# Substitutions in an antibody Fv directed against CdiI

The Fv covers a mostly helical surface of CdiI from Gammaproteobacteria, where aromatic side chains lie among glutamates, lysines and an arginine. All structures and binding outcomes described here are computed predictions, and none comes from an experiment.

Target sequence: MRYPCPCCGYLTFDEEPCGTYEICPVCYWEDDIAQNKDPDYDGGANGISLNNAKENFFKYGAIKREFLKNVRKPLDDESL

Starting Fv: VH: QVQLVQSGAEVKKPGSSVKVSCKASGGDFSRSILHWVRQAPGQGLEYLGYIIIIIDITNYNEKFKGRVTITADKSTSTAYMELSSLRSEDTAVYYCARSDVYDEDSAFNYWGQGTMVTVSS VL: DVVMTQSPLSLPVTLGQPASISCRSSQSLLSYDGDYYFYWFQQRPGQSPRRLIYKVSNRASGVPDRFSGSGSGTDFTLKISRVEAEDVGVYYCMQDDPILYTFGQGTKLEIK

Computed backbone of the complex, before any changes:
């Protein structure tokens, strides 16, 4: 069973995102429990808050522009 | 392929509010970023803010924060810009424009026809 | 805040002659990914703006090849190789700041 990424919503996580340290291959969000619990916290693993990362992803396709070359489009089975 | 059709001209008194609509046809409205830009008579373009439709996130130019509200209605494929506490210097043509989500190459590739808002006593 | 400064503000040109419009930003527009998110728009009299150039040098669909863009760092240029009557209007540069977009003040192109 795949789980949705807290940032982009695609089913890219093999485990429930509760601080697993997995990195989403579609948006580059790293699973940090503190940032999942506080979507405005910009300290954690990602150095950008979850809410700002979502805005960036939907604007241009990754949590930060520096990671655009590290991500891929979602696979067909990663939607829904 | 995408068309943006805006609501008609408005005449308002100082201190009131105006709500301008921007109806999209063609394309997928949920994959839109809708921008609002204004142009005072004889002046240049001034950016107001945007809404990312699918996640309902707005971002406003700090100059207008507190007076501008951008919303959308997915069921009618329509975005709205409301400007409150109107002053004479808010007299301008207000434009909507569209980008696609995930695609910076699409930035501002479709524009509405503009809506003249006149603020006078 | 990024400030975009265009020159000249008024540009009278003889039909068939070249035209050049400059835009300077208050800071480098180089993005982390090595691209510049820099744009040119044209607004003909009585019309909505339309996009001419995206990411410095890419012509938007339907834009004639007499329009070209170039630049890097803080300095960007729009060129029209042979001005035609339909090119009359105001030209705006714009940048995509990580937070919000900023326009230049505009350059009015007129036929002498």
């Amino acid at each position: 069973m795949r789980y949705p990424c807290p940032c982009c919503g695609y089913l890219t996580f093999d485990e429930e995102p509760c601080g697993t340290y997995e990195i989403c291959p579609v948006c580059y969000w790293e699973d940090d429990i503190a940032q999942n619990k506080d979507p405005d916290y910009d300290g954690g693993a990602n150095g950008i808050s979850l809410n700002n990362a979502k805005e960036n992803f939907f604007k241009y396709g990754a949590i930060k522009r520096e990671f655009l070359k590290n991500v891929r489009k979602p696979l067909d089975d990663e939607s829904l | 392929q995408v068309q943006l059709v805006q609501s008609g001209a408005e005449v308002k008194k100082p201190g009131s509010s105006v709500k301008v609509s921007c109806k999209a046809s063609g394309g997928d409205f949920s994959r839109s970023i809708l921008h609002w830009v204004r142009q005072a008579p004889g002046q240049g373009l001034e950016y107001l803010g945007y809404i990312i439709i699918i996640i309902d996130i707005t971002n406003y130019n700090e100059k207008f924060k507190g007076r501008v509200t951008i919303t959308a209605d997915k069921s009618t494929s329509t975005a709205y810009m409301e400007l409150s506490s109107l002053r004479s210097e808010d007299t301008a043509v207000y434009y909507c424009a569209r980008s696609d989500v995930y695609d910076e190459d699409s930035a501002f590739n479709y524009w509405g026809q503009g809506t003249m808002v006149t603020v006078s006593s | 805040d990024v400030v975009m400064t265009q020159s000249p503000l008024s540009l009278p040109v003889t039909l068939g002659q070249p035209a050049s419009i400059s835009c300077r930003s208050s800071q480098s527009l180089l993005s982390y990914d090595g691209d510049y998110y820099f744009y040119w728009f044209q607004q003909r009299p009585g019309q909505s703006p339309r996009r001419l150039i995206y990411k410095v040098s890419n012509r938007a669909s339907g834009v004639p090849d007499r329009f070209s863009g170039s630049g890097s760092g803080t300095d960007f240029t729009l060129k029209i190789s042979r001005v035609e009557a339909e090119d009359v209007g105001v030209y705006y540069c714009m940048q995509d700041d990580p937070i919000l977009y900023t326009f230049g003040q505009g350059t009015k192109l007129e036929i002498k």

Numbering is sequential along each chain. Binder residues are marked VH or VL, and unmarked residues belong to CdiI. Initially, VH covers Glu55 and Phe57 through Tyr60 and reaches Arg65, while VL meets Lys59, Arg65 and Glu66. Each mutant is built from and compared with the current lead, the best design up to that point.

## VH I52H and VL Y32H

Histidine replaces both VH Ile52 in CDR-H2, which rests against Glu55 and Phe58, and VL Tyr32 in CDR-L1, which lies against Glu66. Predicted affinity decreases sharply, and no reliable binding pose emerges. The polar imidazole may be a poor substitute at either packing site.

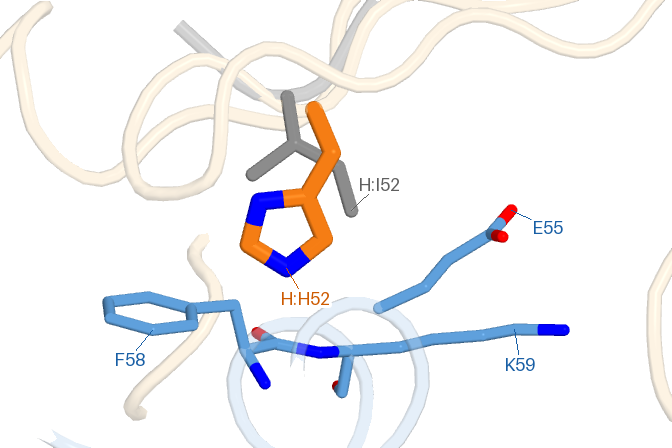
VH I52H is overlaid on the lead's pose, with the old side chain gray, the new one orange and target Glu55, Phe58 and Lys59 blue. Each close-up shows one of several predicted models, with close polar atoms joined by dashes; some don't hold up in repeat predictions, and the text doesn't count them.

## VL S31D

VL Ser31 in CDR-L1, which only grazes Arg65, becomes aspartate. This substitution alone is predicted to be severely damaging. The Fv cannot be placed with confidence, so the cause is unclear, but a nearby arginine evidently does not guarantee that an acid will fit.

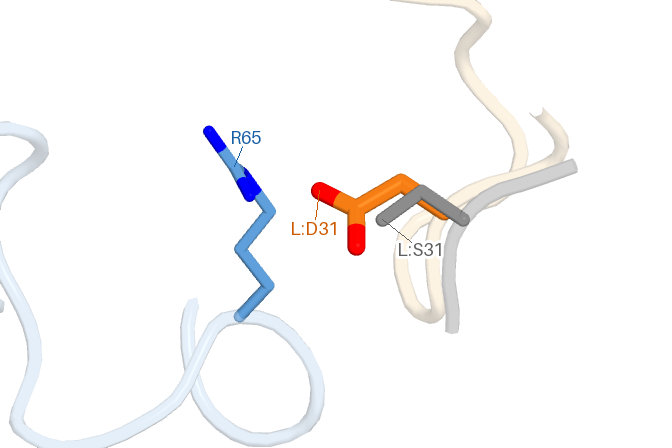
VL S31D is overlaid on the lead's pose beside target Arg65.

## VH I33W and VH I52S

VH Ile33 in CDR-H1, packed against Lys59, becomes tryptophan, while VH Ile52, against Glu55 and Phe58, becomes serine. The pair is predicted to weaken binding greatly and yields no dependable complex. Tryptophan may crowd Lys59, and serine may leave Phe58 without some of its nonpolar cover.

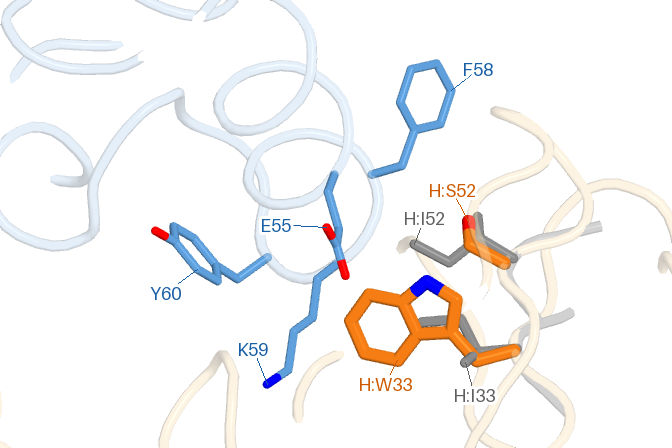
VH I33W and I52S are superimposed on the lead's pose near target Glu55, Phe58, Lys59 and Tyr60.

## VL Y32K and VL Y101T

Lysine replaces VL Tyr32, the neighbor of Glu66, and threonine replaces VL Tyr101 in CDR-L3, which brushes Lys59. A large decrease in predicted affinity follows, with the pose left uncertain. Lysine could in principle pair with Glu66, but any such attraction seems insufficient to offset removing both aromatic rings.

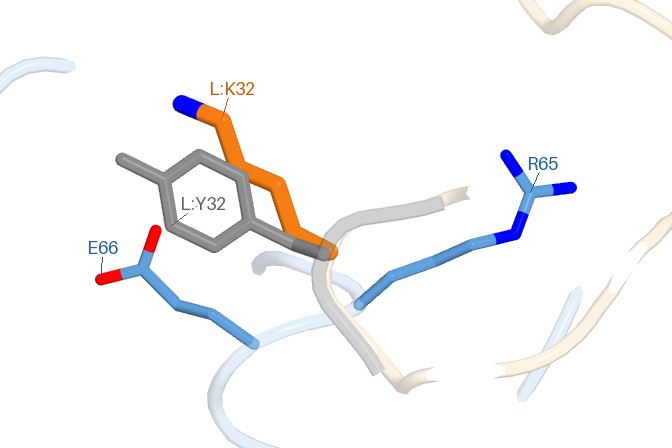
VL Y32K is overlaid on the lead's pose beside target Arg65 and Glu66.

## VH I33L and VH I57T

VH Ile33, against Lys59, becomes leucine, and VH Ile57 in CDR-H2, against Glu55, becomes threonine. The combination is predicted to be very harmful, and no trustworthy pose results. Leucine's different branching may spoil the fit against Lys59, although this mutant does not separate the two substitutions.

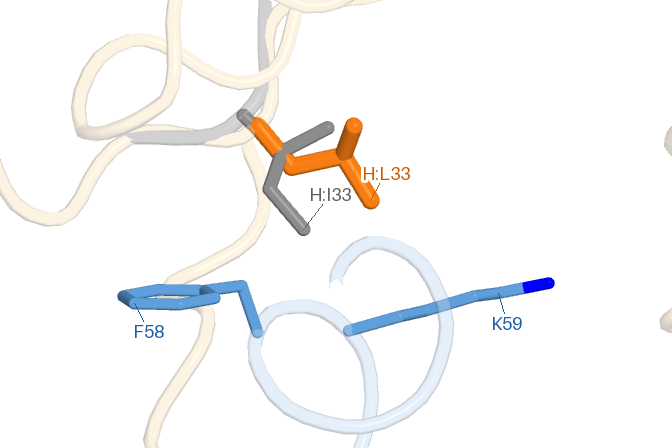
VH I33L is superimposed on the lead's pose near target Phe58 and Lys59.

## VH Y102G

Glycine replaces VH Tyr102 in CDR-H3, which packs against Phe57 and Phe58 and forms a backbone-to-backbone hydrogen bond with Phe58. Predicted affinity increases, and this mutant becomes the current lead.

The hydrogen bond survives, since it needs no side chain. New packing appears between VH Ile55 and Lys54, VH Val101 and Phe58, and VL Tyr101 and Lys59. Removing the ring probably lets the surrounding loops settle closer to the target.

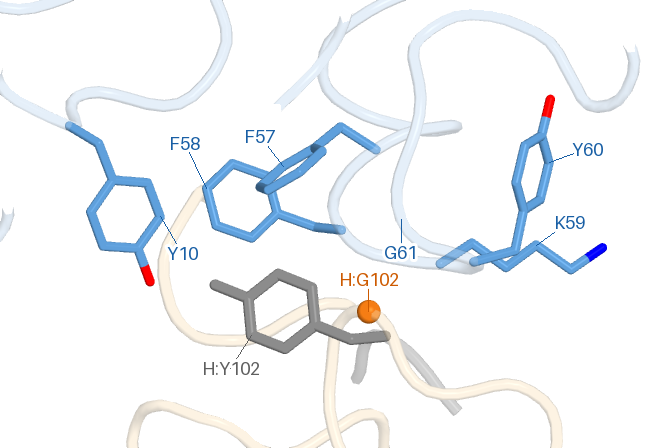
VH Y102G is shown with target Tyr10 and Phe57 through Gly61.

## VH V101W and VL D33Y

VH Val101 in CDR-H3, which touches Phe58, becomes tryptophan. VL Asp33 in CDR-L1, linked to Lys69 by a backbone hydrogen bond, becomes tyrosine. Together they are predicted to be highly damaging, and the complex has no reliable model. Either ring may be too bulky, and losing an acid near Lys69 could also matter.

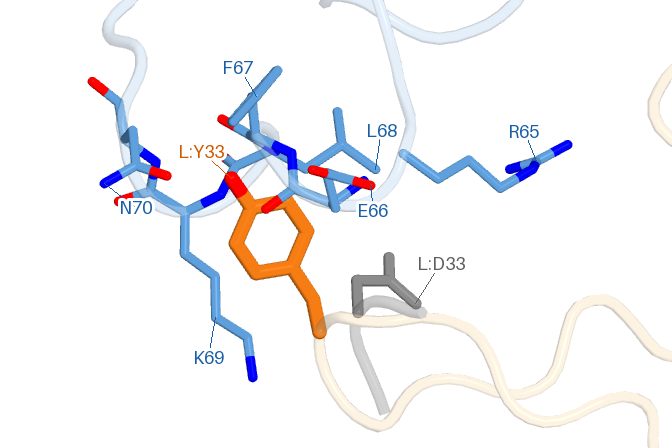
VL D33Y is overlaid on the lead's pose beside target Arg65 through Asn70.

## VH I57T and VL P98E

Threonine replaces VH Ile57 against Glu55, and glutamate replaces VL Pro98, a CDR-L3 residue with no consistent target contact. The pair is predicted to be advantageous, and both substitutions are carried forward.

VH Thr57 still touches Glu55. VL Glu98 forms a salt bridge with Arg65 and a hydrogen bond with Tyr60 while packing against both, and VL Asp96 gains a backbone hydrogen bond to Arg65. A carboxylate suits these hydrogen bond donors and plausibly explains the gain, though its effect is not isolated.

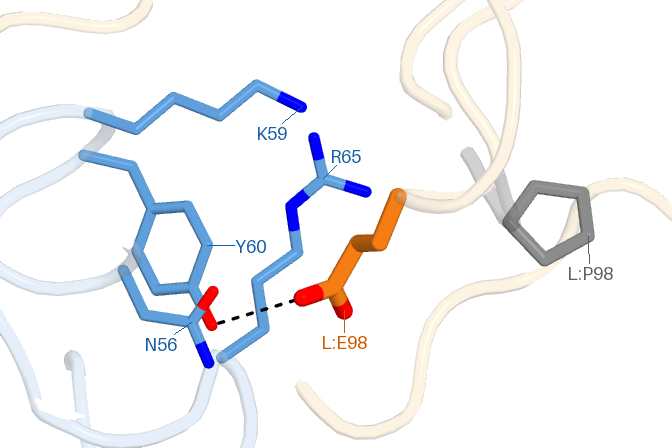
VL P98E is shown with target Asn56, Lys59, Tyr60 and Arg65.

## VH I55V and VH V101L

VH Ile55 in CDR-H2 shortens to valine and VH Val101 lengthens to leucine, altering two residues that lie against Phe58. Predicted affinity decreases steeply. Both replacements still touch Phe58, so the contacts do not explain the loss. The exact shape of the packing around this ring may matter.

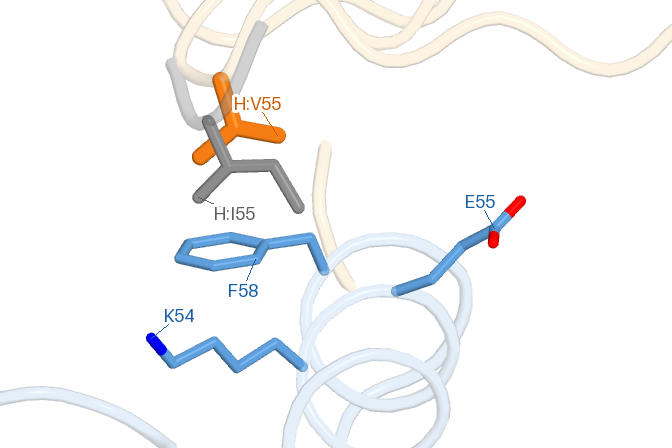
VH I55V is shown with target Lys54, Glu55 and Phe58.

## VH N59I and VH E104Y

Isoleucine replaces VH Asn59 in CDR-H2, which hydrogen bonds to Glu55. Tyrosine replaces VH Glu104 in CDR-H3, which rests on Tyr60 and forms a salt bridge with Arg65. These changes are predicted to weaken binding markedly.

VH Ile59 merely packs against Glu55. VH Tyr104 touches Lys59 and Tyr60 and hydrogen bonds to Arg65, while VL Glu98 loses its packing against Tyr60. The added nonpolar contact probably cannot repay the lost polar pairings.

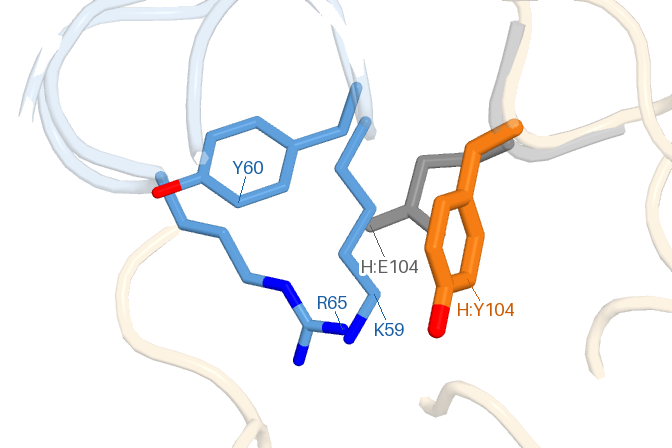
VH E104Y is shown with target Lys59, Tyr60 and Arg65.

## VH I55Y and VH T57R

VH Ile55, against Phe58, becomes tyrosine, and VH Thr57, against Glu55, becomes arginine. The pair is predicted to be severely harmful and leaves the binding pose unresolved. Two larger side chains may overfill this part of the interface, despite the charge match between arginine and Glu55.

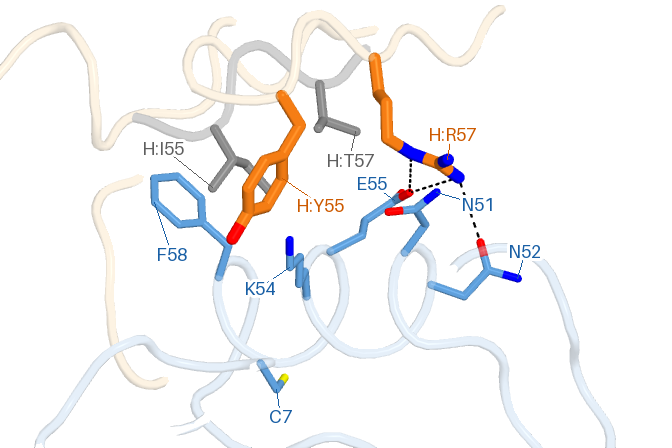
VH I55Y and T57R are shown with target residues including Lys54, Glu55 and Phe58.

## VH G102F and VL E98G

Phenylalanine replaces VH Gly102, which bonds to the Phe58 backbone, and glycine replaces VL Glu98, the partner of Tyr60 and Arg65. Predicted affinity decreases.

VH Phe102 keeps the backbone bond and packs against Phe57 and Phe58, much as tyrosine does. VL Gly98 only skims Lys59 and Arg65, and VH Thr57 loses its packing against Glu55. The returning ring and the missing carboxylate could each contribute.

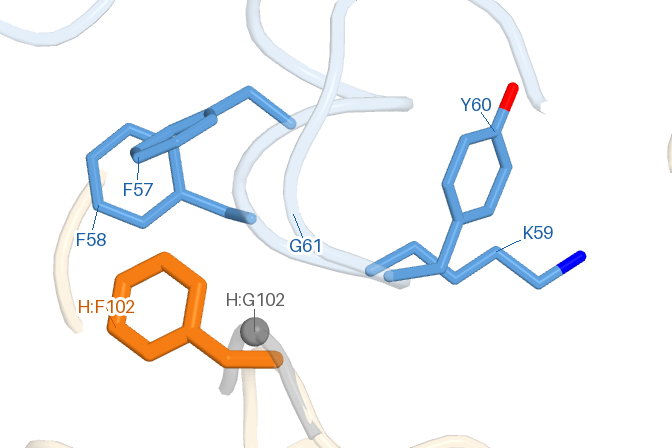
VH G102F is shown with target Phe57 through Gly61.

## VL D96Y and VL D97E

In CDR-L3, tyrosine replaces VL Asp96, which forms salt bridges with Lys59 and Arg65 and a backbone hydrogen bond to Arg65. VL Asp97, in marginal contact with Arg65, becomes glutamate. The substitutions are predicted to be very damaging.

The pose shifts: VL Tyr96 hydrogen bonds to Glu55 and lies against Glu55 and Lys59, while VL Glu97 grazes Glu55. VL Glu98 loses its hydrogen bond to Tyr60 and its packing against Tyr60 and Arg65. Removing the charge of VL Asp96 may loosen this loop's hold on Arg65.

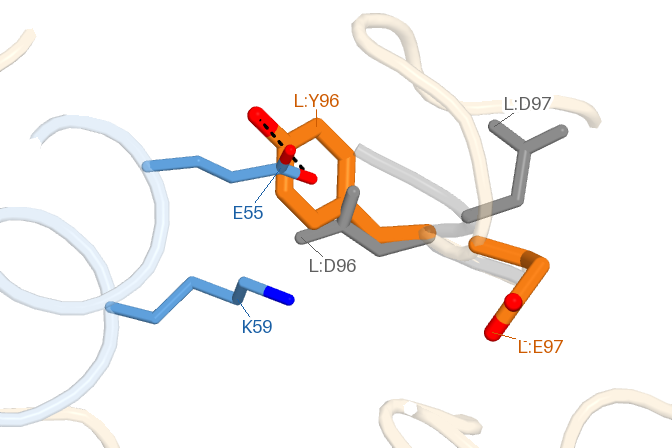
VL D96Y and D97E are shown near target Glu55 and Lys59, with the old binder overlaid on the new pose.

## VH G102A and VH A107L

In CDR-H3, VH Gly102, bonded to the Phe58 backbone, becomes alanine, and VH Ala107, with no persistent target contact, becomes leucine. The pair is predicted to strengthen binding, making this mutant the current lead.

VH Ala102 retains the backbone bond and adds packing against Phe57. VH Arg31 gains a hydrogen bond to Tyr10, while VL Asp96 loses its salt bridge with Lys59. A methyl group may reach Phe57 without the crowding of a ring. VH Leu107 still lacks a stable target contact but could contribute indirectly.

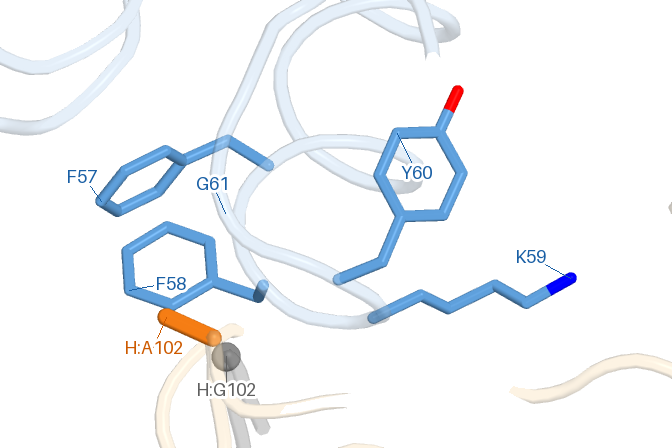
VH G102A is shown with target Phe57 through Gly61.

## VH I55T and VL Y101F

Threonine replaces VH Ile55 against Phe58, and phenylalanine replaces VL Tyr101, which lightly touches Lys59. Predicted affinity decreases greatly. VH Thr55 still meets Phe58, but VL Phe101 makes no lasting contact and VH Thr57 no longer packs against Glu55. A smaller, polar residue may cover Phe58 poorly, though the lost tyrosine hydroxyl could also matter.

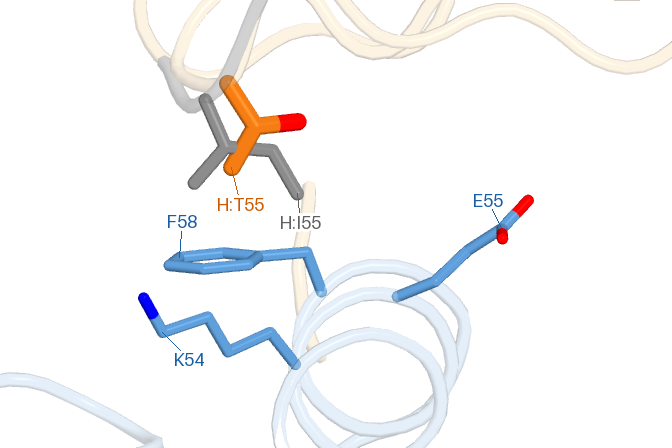
VH I55T is shown with target Lys54, Glu55 and Phe58.

## VH T57K and VH A102F

VH Thr57, against Glu55, becomes lysine. VH Ala102, which touches Phe57 and bonds to the Phe58 backbone, becomes phenylalanine. This combination is predicted to be harmful.

VH Lys57 packs against Glu55 without forming a salt bridge. VH Phe102 keeps the backbone bond and touches Phe57 and Phe58, but VH Val101 loses its packing against Phe58 and VH Arg31 its bond to Tyr10. Again, a ring here appears to hold neighboring residues away from the target.

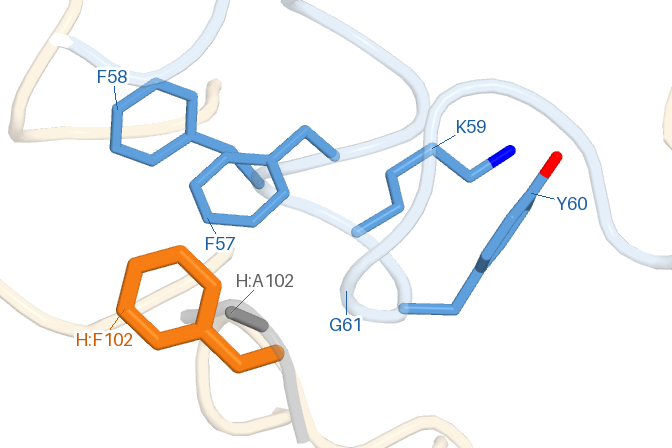
VH A102F is shown with target Phe57 through Gly61.

## The Fv with VH I57T, Y102A and A107L and VL P98E

The best design overall carries these four substitutions, and its predicted affinity is far higher than that of the starting Fv.

Final Fv: VH: QVQLVQSGAEVKKPGSSVKVSCKASGGDFSRSILHWVRQAPGQGLEYLGYIIIIIDTTNYNEKFKGRVTITADKSTSTAYMELSSLRSEDTAVYYCARSDVADEDSLFNYWGQGTMVTVSS VL: DVVMTQSPLSLPVTLGQPASISCRSSQSLLSYDGDYYFYWFQQRPGQSPRRLIYKVSNRASGVPDRFSGSGSGTDFTLKISRVEAEDVGVYYCMQDDEILYTFGQGTKLEIK

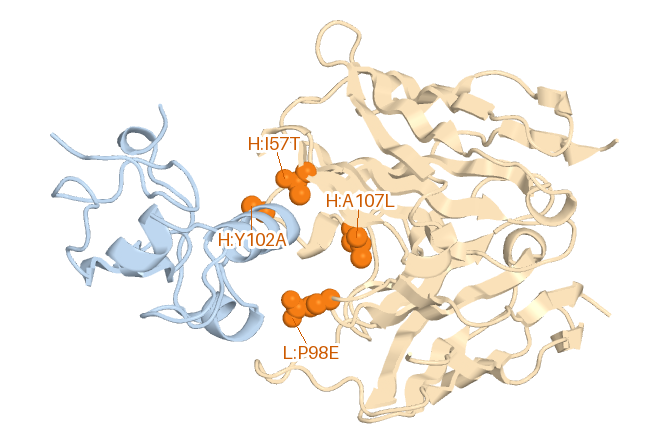
The whole final complex shows CdiI in pale blue and the Fv in pale orange, with side chains that differ from the start as orange spheres.

Around Phe58, the predictions favor branched aliphatic side chains, namely VH Ile52, VH Ile54, VH Ile55 and VH Val101, with VH Ile33 against nearby Lys59. They favor a small residue at VH position 102, where the backbone bonds to Phe58 and alanine also reaches Phe57. Glu55 is best met by hydrogen bond donors, VH Tyr50 and VH Asn59, alongside a compact VH Thr57. Arg65 is matched by the acids VH Glu104, VL Asp96 and VL Glu98, with both glutamates also engaging Tyr60, while VL Tyr37 and VL Tyr32 supply aromatic packing against Arg65 and Glu66, respectively.

The predictions disfavor a ring at VH position 102 and aspartate at VL position 31, each supported by a single substitution. With less certainty, because the evidence comes from paired substitutions, they also argue against reshaping the aliphatic contacts with Phe58 and Lys59, placing long basic residues at VH position 57, replacing VL Tyr32 or VL Tyr101, and removing the acids around Arg65.